# Tuning a nanobody against an NTF2-like protein

The target, a nuclear transport factor 2 family protein from Corallibacter (possibly one domain of it): MDSKSVVQNYYNSNIEEITGNLNTFFHEDCCLHWNSSKGFLVLGFKELETFFNDLSSSYKQIRTEISHLLQEDNFVTTRYTTYGNTIENEDEEIALAHYMSIWEVKEGKLYKGYEISQLADDYALKINSFAEIKI

The starting nanobody: QVQLQESGGGLVQAGGSLRLSCTYSGQTSSILALGWFRQAPGKERETVATIPGYSPTTQYADAVKGRFTISRDNAKDTVYLEMNSLKPEDTAVYYCASITGGITLFFAYNWGQGTQVTVSS

Here is the predicted structure of the unmutated complex.
Amino acid sequence: MDSKSVVQNYYNSNIEEITGNLNTFFHEDCCLHWNSSKGFLVLGFKELETFFNDLSSSYKQIRTEISHLLQEDNFVTTRYTTYGNTIENEDEEIALAHYMSIWEVKEGKLYKGYEISQLADDYALKINSFAEIKI
Amino acid sequence: QVQLQESGGGLVQAGGSLRLSCTYSGQTSSILALGWFRQAPGKERETVATIPGYSPTTQYADAVKGRFTISRDNAKDTVYLEMNSLKPEDTAVYYCASITGGITLFFAYNWGQGTQVTVSS
């Protein structure tokens, strides 16, 4: 499976599938460098496990809308927005955050990630180009 | 919620060393990382160092690289900051924090009360 397909399959998976099968998606030695609008963390496999467990307890569904998905060798660059339905308001989908991510794929799994995110608050949603999708 | 308590601050001469400790308790299962932060008078709080809850990869602000070391002892629910070669510009209130995520796709911070570090010339 090429690296682009690995990353696309990850984004197409629902949060329950990822949470229950984290080792199918992420390399055991994985590492995500995440620069968010709220700070910077480096997350390994155990931290991603914690993250997805918390996410799945808060959201019924999270949908990823990809504008760009590009591959060079085993590196995949994506530009996307996440949308979610909370358990409390499962009929209302809201925009959560805008992303740019680079994933290095190793052994058919997400290995090293480099990611920047911006909160999809009302200010960010007023004008942007994240709705443009290219696959 | 996570409760955090710092200790080990004080007055030290330039070139000296201090070790800060922070014990944490409560709802620790959601912690992604722990960190040390500092705030000098008239300045914004800034990151000093972070350590993931389980993974070994530490991060440091450029101003402290090579001088400060963050570490953790998960058996004691304690995170440490070893500060060496201290400079007057390291003078600040140092805060321990736990960092969680998942619920909002944002990093959320729980702060300790802070401990004063004063470096005299």
């Amino acid at each position: 499976m090429d690296s682009k397909s690995v990353v696309q399959n990850y984004y197409n998976s629902n949060i329950e599938e990822i949470t229950g099968n984290l080792n199918t998606f992420f390399h055991e030695d994985c590492c995500l460098h995440w620069n968010s609008s709220k700070g910077f963390l480096v997350l390994g496999f155990k931290e991603l496990e914690t993250f997805f467990n918390d996410l799945s307890s808060s959201y019924k569904q999270i949908r990823t809308e990809i504008s760009h998905l590009l591959q060079e060798d085993n590196f995949v660059t994506t530009r996307y927005t996440t949308y979610g339905n909370t358990i409390e308001n499962e009929d209302e989908e809201i925009a959560l955050a805008h992303y740019m991510s680079i994933w290095e794929v190793k052994e058919g799994k997400l290995y090293k990630g480099y990611e920047i995110s911006q909160l999809a608050d009302d200010y960010a949603l007023k004008i942007n180009s994240f709705a443009e999708i290219k696959i | 919620q996570v409760q955090l308590q710092e200790s080990g601050g004080g007055l030290v001469q330039a070139g000296g060393s201090l070790r800060l400790s922070c014990t944490y308790s409560g709802q620790t299962s959601s912690i992604l990382a722990l960190g040390w932060f500092r705030q000098a008078p008239g300045k914004e709080r800034e990151t000093v160092a972070t350590i993931p809850g389980y993974s070994p990869t530490t991060q440091y602000a450029d101003a402290v690289k090579g001088r400060f070391t963050i570490s953790r002892d998960n058996a004691k629910d304690t995170v440490y900051l070893e500060m060496n070669s201290l400079k007057p510009e390291d003078t600040a209130v140092y805060y321990c924090a736990s960092i969680t995520g998942g619920i909002t796709l944002f990093f959320a911070y729980n702060w300790g009360q802070g401990t004063q570090v004063t470096v005299s010339s």

The site spans a target helix carrying E47, F51 and L55, strands bearing W34, L41 and L119, and a loop containing K38. The nanobody meets it with all three binding loops, CDR1 to CDR3. Numbering is sequential along each chain. All structures and binding effects here are computed, not measured.

## 1. What comes of S to Y at position 30 and S to D at position 55?

Predicted affinity falls sharply. Originally, binder S30 hydrogen-bonds to target D54, and binder S55 to target E47. The candidate cannot be placed reliably, though repulsion between the new aspartate and that glutamate is a plausible cause.

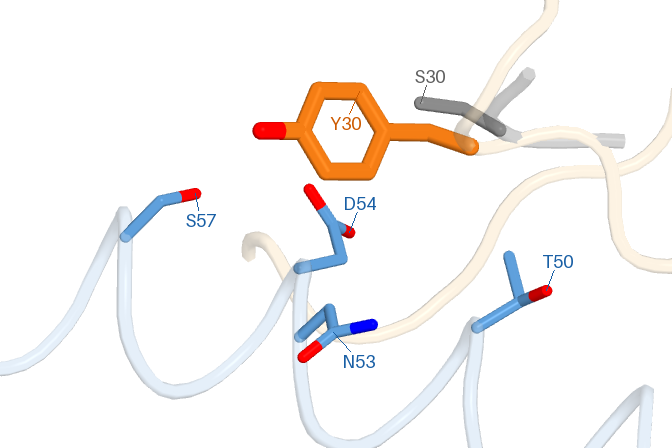
Binder S30Y near target T50, N53, D54 and S57, with the old side chain gray, the new orange and the target's residues blue. Each close-up shows one of several predicted models, with close polar atoms joined by dashes; the description keeps to bonds found in a majority of the models.

## 2. What about S to H at position 55 and F to I at position 106?

The pair is predicted to be strongly deleterious. It removes the serine hydroxyl facing target E47 and an aromatic ring lying against target K38 and L119. No dependable pose emerges, and either loss could matter.

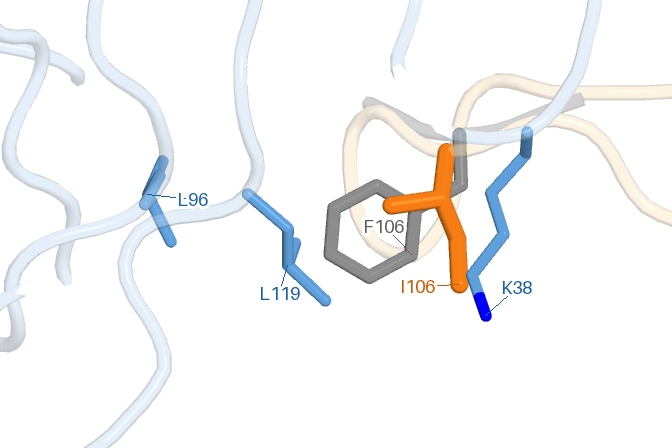
Binder F106I beside target K38, L96 and L119.

## 3. How do G to E at position 101, L to G at 105 and F to D at 107 fare?

The candidate is far inferior by the score, and its placement is uncertain. In the working design, binder L105 touches target F51, L55 and L96, while binder F107 nestles among target W34, L41 and their neighbors. Adding acids while removing nonpolar bulk probably suits this greasy surface poorly.

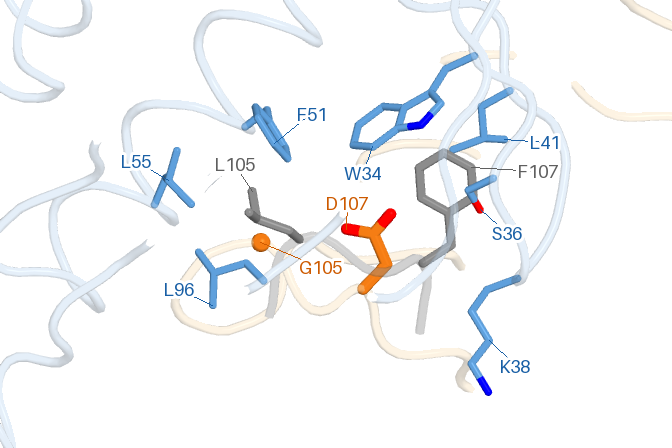
Binder F107D and L105G overlaid on the earlier pose, with target W34, L41, F51 and L96.

## 4. What follows from S to A at position 30, I to A at 31 and G to L at 102?

The predicted effect is strongly negative. Alanine cannot make the serine's hydrogen bond to target D54, while binder I31 and G102 only graze the target to begin with. Leucine might crowd CDR3, but there is no trustworthy pose to check.

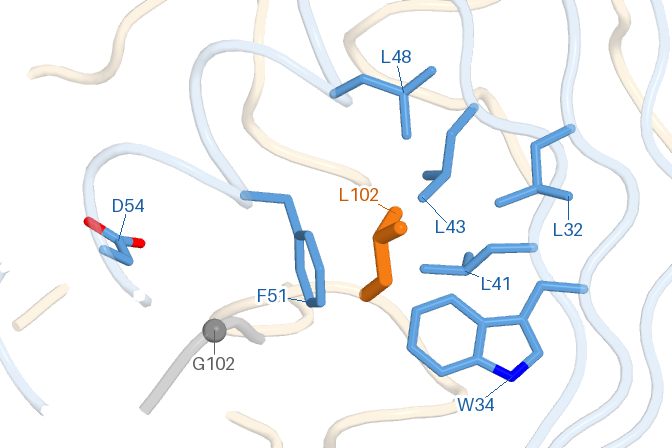
Binder G102L overlaid on the earlier pose, with target W34, L41, F51 and D54.

## 5. What happens with S to Y at position 30, G to L at 101 and F to D at 106?

Predicted affinity rises, and this becomes the working design. Where glycine only brushed target F51, binder L101 reaches target W34, F51 and D54. Binder D106 keeps contact with target K38 and L119 and adds hydrogen bonds to target S36 and the S37 backbone. Binder Y30 rests against target D54, replacing a hydrogen bond.

Nonpolar filling and polar pairing may both help. The tyrosine's presence here also casts suspicion on the aspartate in candidate 1.

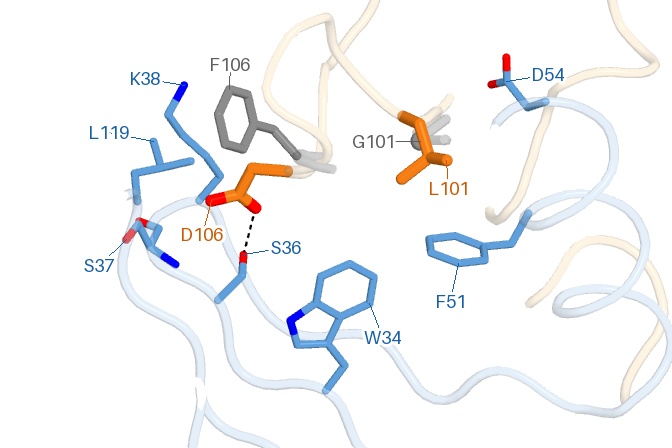
Binder F106D and G101L among target W34, S36, S37, K38 and F51.

## 6. What do P to E at position 52 and G to H at position 53 do?

Predicted affinity falls steeply. Binder P52 sits against target E47, and binder G53 bonds to it through the backbone. The candidate has no reliable pose; added charge or bulk may disturb this close approach.

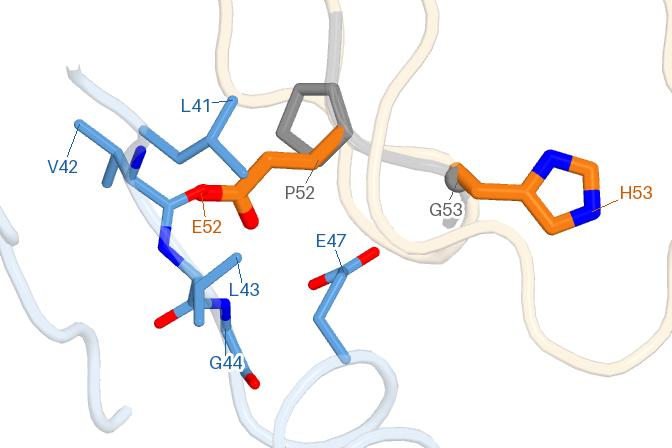
Binder P52E and G53H overlaid on the earlier pose, near target V42, L43 and E47.

## 7. What if L goes to F at position 101 and F to L at position 107?

The swap is predicted to be strongly deleterious. The pose shifts: binder F101 retains target W34 and F51 but loses D54, and binder L107 lacks the ring's contacts with target S36 and F40. Shape appears to matter even when both positions stay hydrophobic.

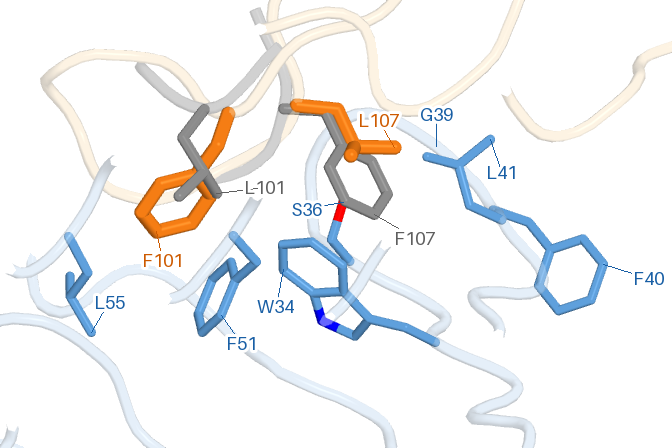
Binder F107L and L101F with target W34, S36, F40, L41 and F51.

## 8. How about S to R at position 29, I to T at 99 and L to D at 101?

This candidate is far inferior by the score and cannot be confidently positioned. Binder S29 is peripheral, but binder I99 contacts target L41, and binder L101 meets target W34 and F51. Making those two side chains polar is the likelier problem.

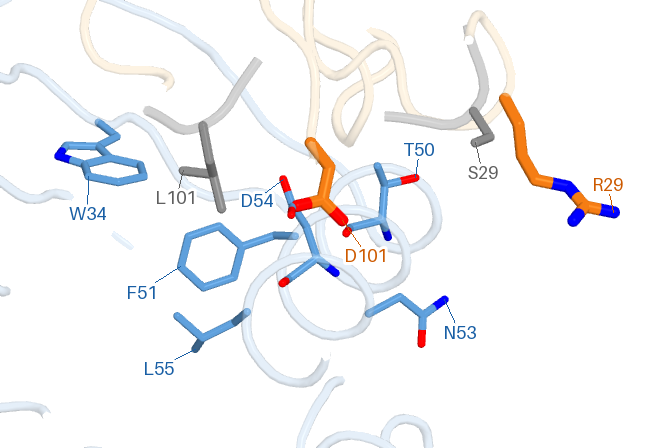
Binder L101D and S29R overlaid on the earlier pose, with target W34, T50, F51 and D54.

## 9. What results from L to I at position 32, A to S at 33 and T to N at 57?

The predicted effect is negative. Binder residue 32 trades target F51 for L41 and L43, while the other two keep their partners. Elsewhere, binder L101 gains target L55, and binder D106 loses its bond to target S37. These mixed changes offer no single explanation.

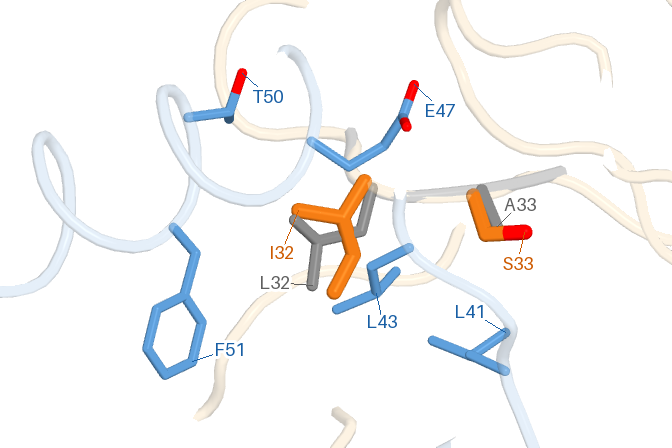
Binder L32I and A33S near target L41, L43, T50 and F51.

## 10. Where do L to V at position 32, I to E at 103 and Y to H at 109 lead?

Predicted affinity falls a long way, leaving no credible pose. Beforehand, binder L32 touches target T50 and F51, the binder's I103 backbone bonds to target Y59, and binder Y109 bonds to the target's K38 backbone. Shortening residue 32 or 109 could put those partners out of reach.

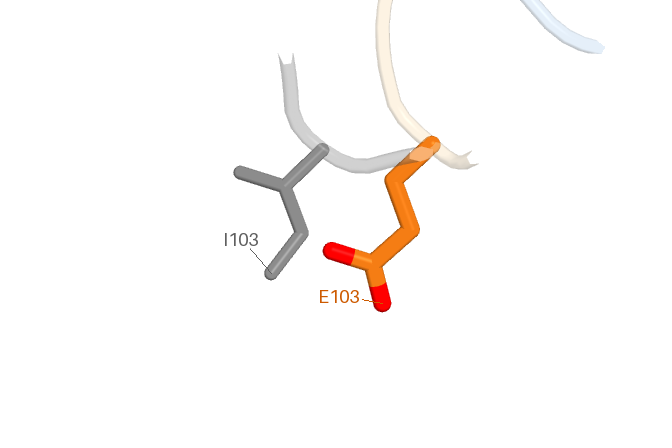
Binder I103E, with no target residue close enough to draw.

## 11. What is the effect of T to I at position 57, T to P at 104 and L to G at 105?

The trio is predicted to be beneficial and is carried forward. Binder residue 104, previously marginal, takes over the old leucine's contacts with target L55, Y59 and L96. Binder G105 forms backbone hydrogen bonds to target Y99 and S117, and binder I57 stays on target V42.

Neighbors adjust too: binder Y30 gains a bond to target S57, and binder I103 exchanges its bond to target Y59 for contact with L119. Proline may supply the packing while glycine lets the backbone approach, a partnership absent from candidate 3.

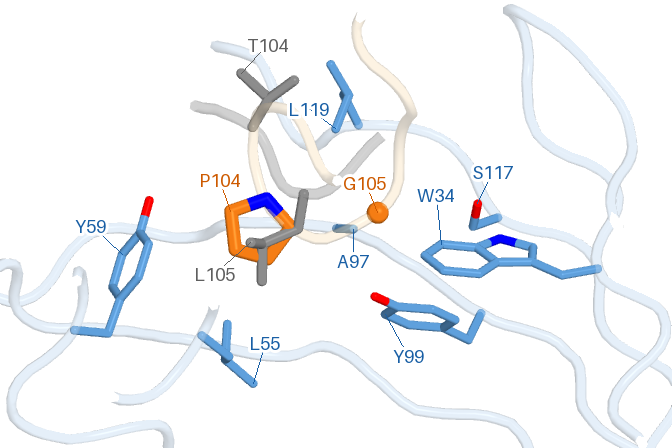
Binder L105G and T104P near target L55, Y59, Y99 and S117, with the old binder laid onto the new pose.

## 12. How do I to F at position 31 and G to D at position 53 compare?

The candidate is inferior by the score. Binder residue 31 still only skims target T50, and binder D53 preserves the backbone bond to target E47. The cost may be indirect: binder Y30 loses target D54 and S57, although the binder's own T50 gains contact with target L41.

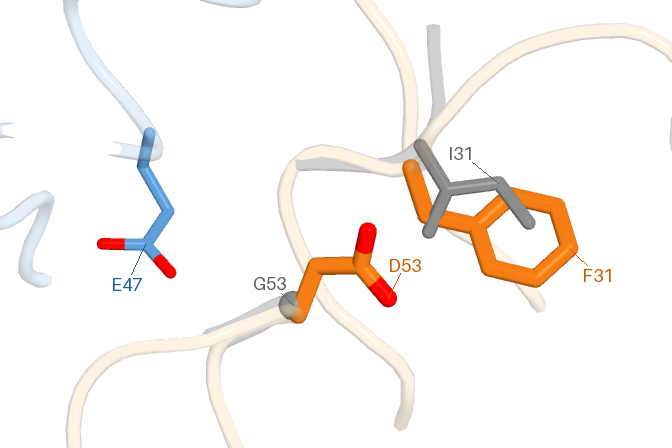
Binder G53D and I31F with target E47.

## 13. What about L to P at position 101, D to T at 106 and F to K at 107?

The predicted effect is heavily negative, with no settled pose. The mutations replace a leucine on target F51 and L55, an aspartate bonded to target S36, S37 and K38, and the ring against target W34. Any of these losses could contribute.

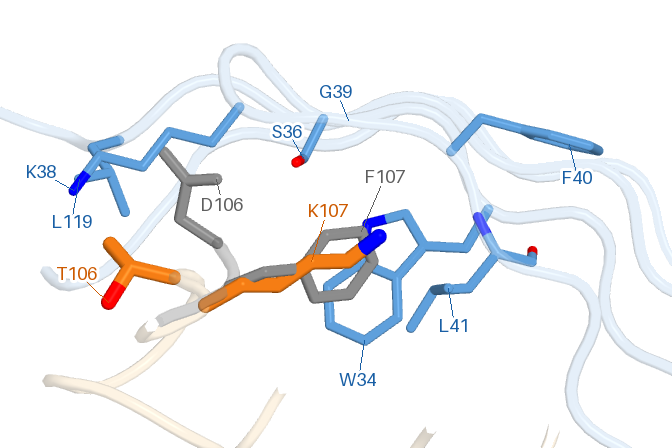
Binder F107K and D106T overlaid on the earlier pose, with target W34, S36, K38 and L41.

## 14. What comes of L to V at position 32 and A to I at position 33?

Predicted affinity falls sharply. Binder L32 and A33 both touch target L41, with the leucine also reaching target T50 and F51. Valine may be too short or isoleucine too bulky, but the candidate's placement is too uncertain to tell.

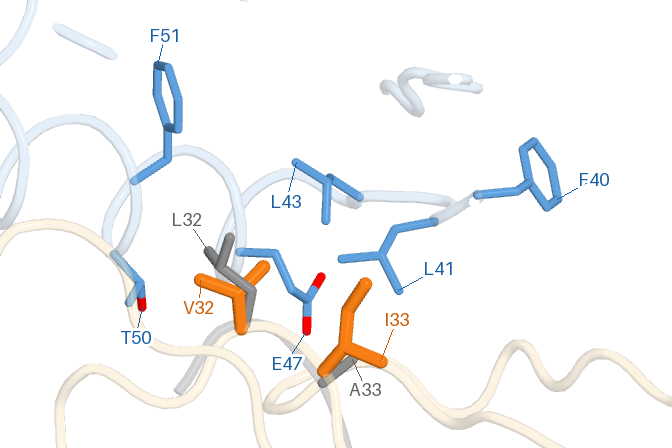
Binder L32V and A33I overlaid on the earlier pose, with target L41, T50 and F51.

## 15. How do Y to A at position 30, S to H at 55 and F to Q at 107 play out?

The result is far inferior by the score and lacks a convincing pose. Gone are the side chains that bond to target S57 and E47, along with the ring on target W34 and L41. This fits the earlier setbacks involving binder positions 55 and 107 without isolating either.

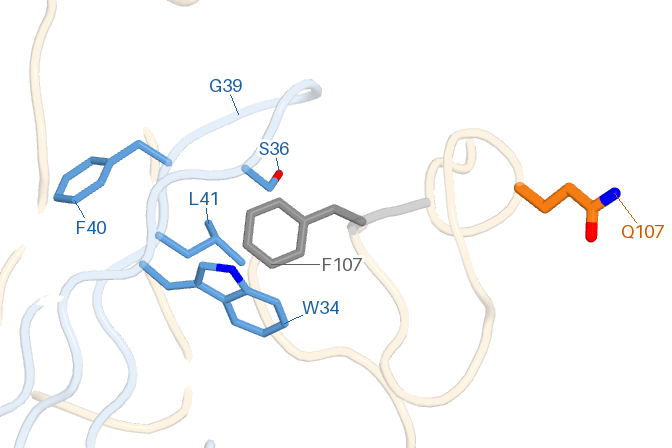
Binder F107Q overlaid on the earlier pose, with target W34, F40 and L41.

## 16. What happens with P to A at position 52 and Y to D at position 54?

Predicted affinity rises, and both mutations join the working design. Binder A52 still touches target E47. The binder's new D54 keeps contact with target K46 and a backbone bond to target E47, and binder Y30 gains target N53. Attraction to the lysine might help, but the aspartate also sits near the like-charged glutamate, so the contacts do not fully explain the gain.

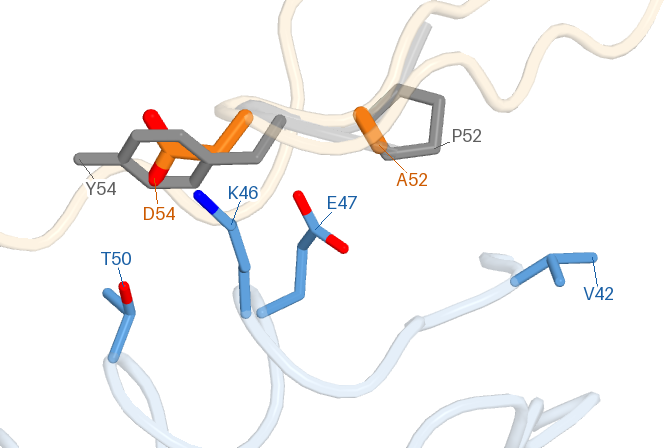
Binder Y54D and P52A near target V42, K46, E47 and T50.

## What this target wants

Candidate 16 is the best overall, far superior to the start by the score and with a confidently predicted interface. It combines the mutations of candidates 5, 11 and 16.

Its sequence: QVQLQESGGGLVQAGGSLRLSCTYSGQTSYILALGWFRQAPGKERETVATIAGDSPITQYADAVKGRFTISRDNAKDTVYLEMNSLKPEDTAVYYCASITLGIPGDFAYNWGQGTQVTVSS

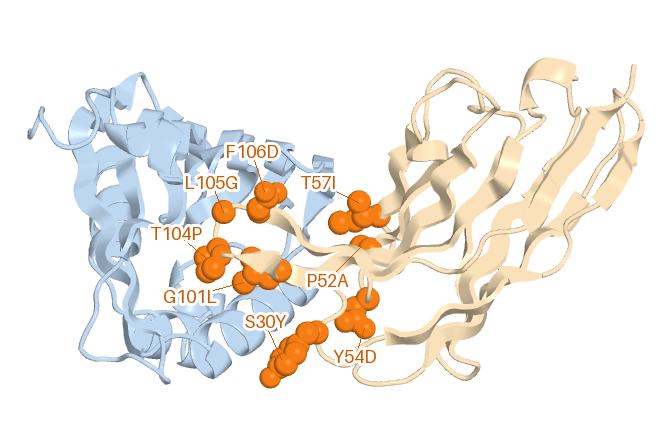
The final complex, with the target pale blue, the binder pale orange and side chains that differ from the start as orange spheres.

Since mutations always come in groups here, preferences at single positions are inferences. The predictions favor a nonpolar center supplied mainly by CDR3: binder F107 on target W34 and L41, binder L101 on target F51 and L55, and binder P104 on target L55, Y59 and L96. Binder L32, A33 and I99 extend that packing.

Around it, they favor hydrogen bonds: aspartate at binder position 106 for target S36 to K38, glycine at 105 for target Y99 and S117, tyrosines at 30 and 109 for target S57 and K38, and the binder's small G53 and S55 for target E47.

They disfavor charge at binder positions 101 and 107, losing the ring at 107, replacing leucine at 32 with valine or isoleucine, and larger side chains at 53 and 55.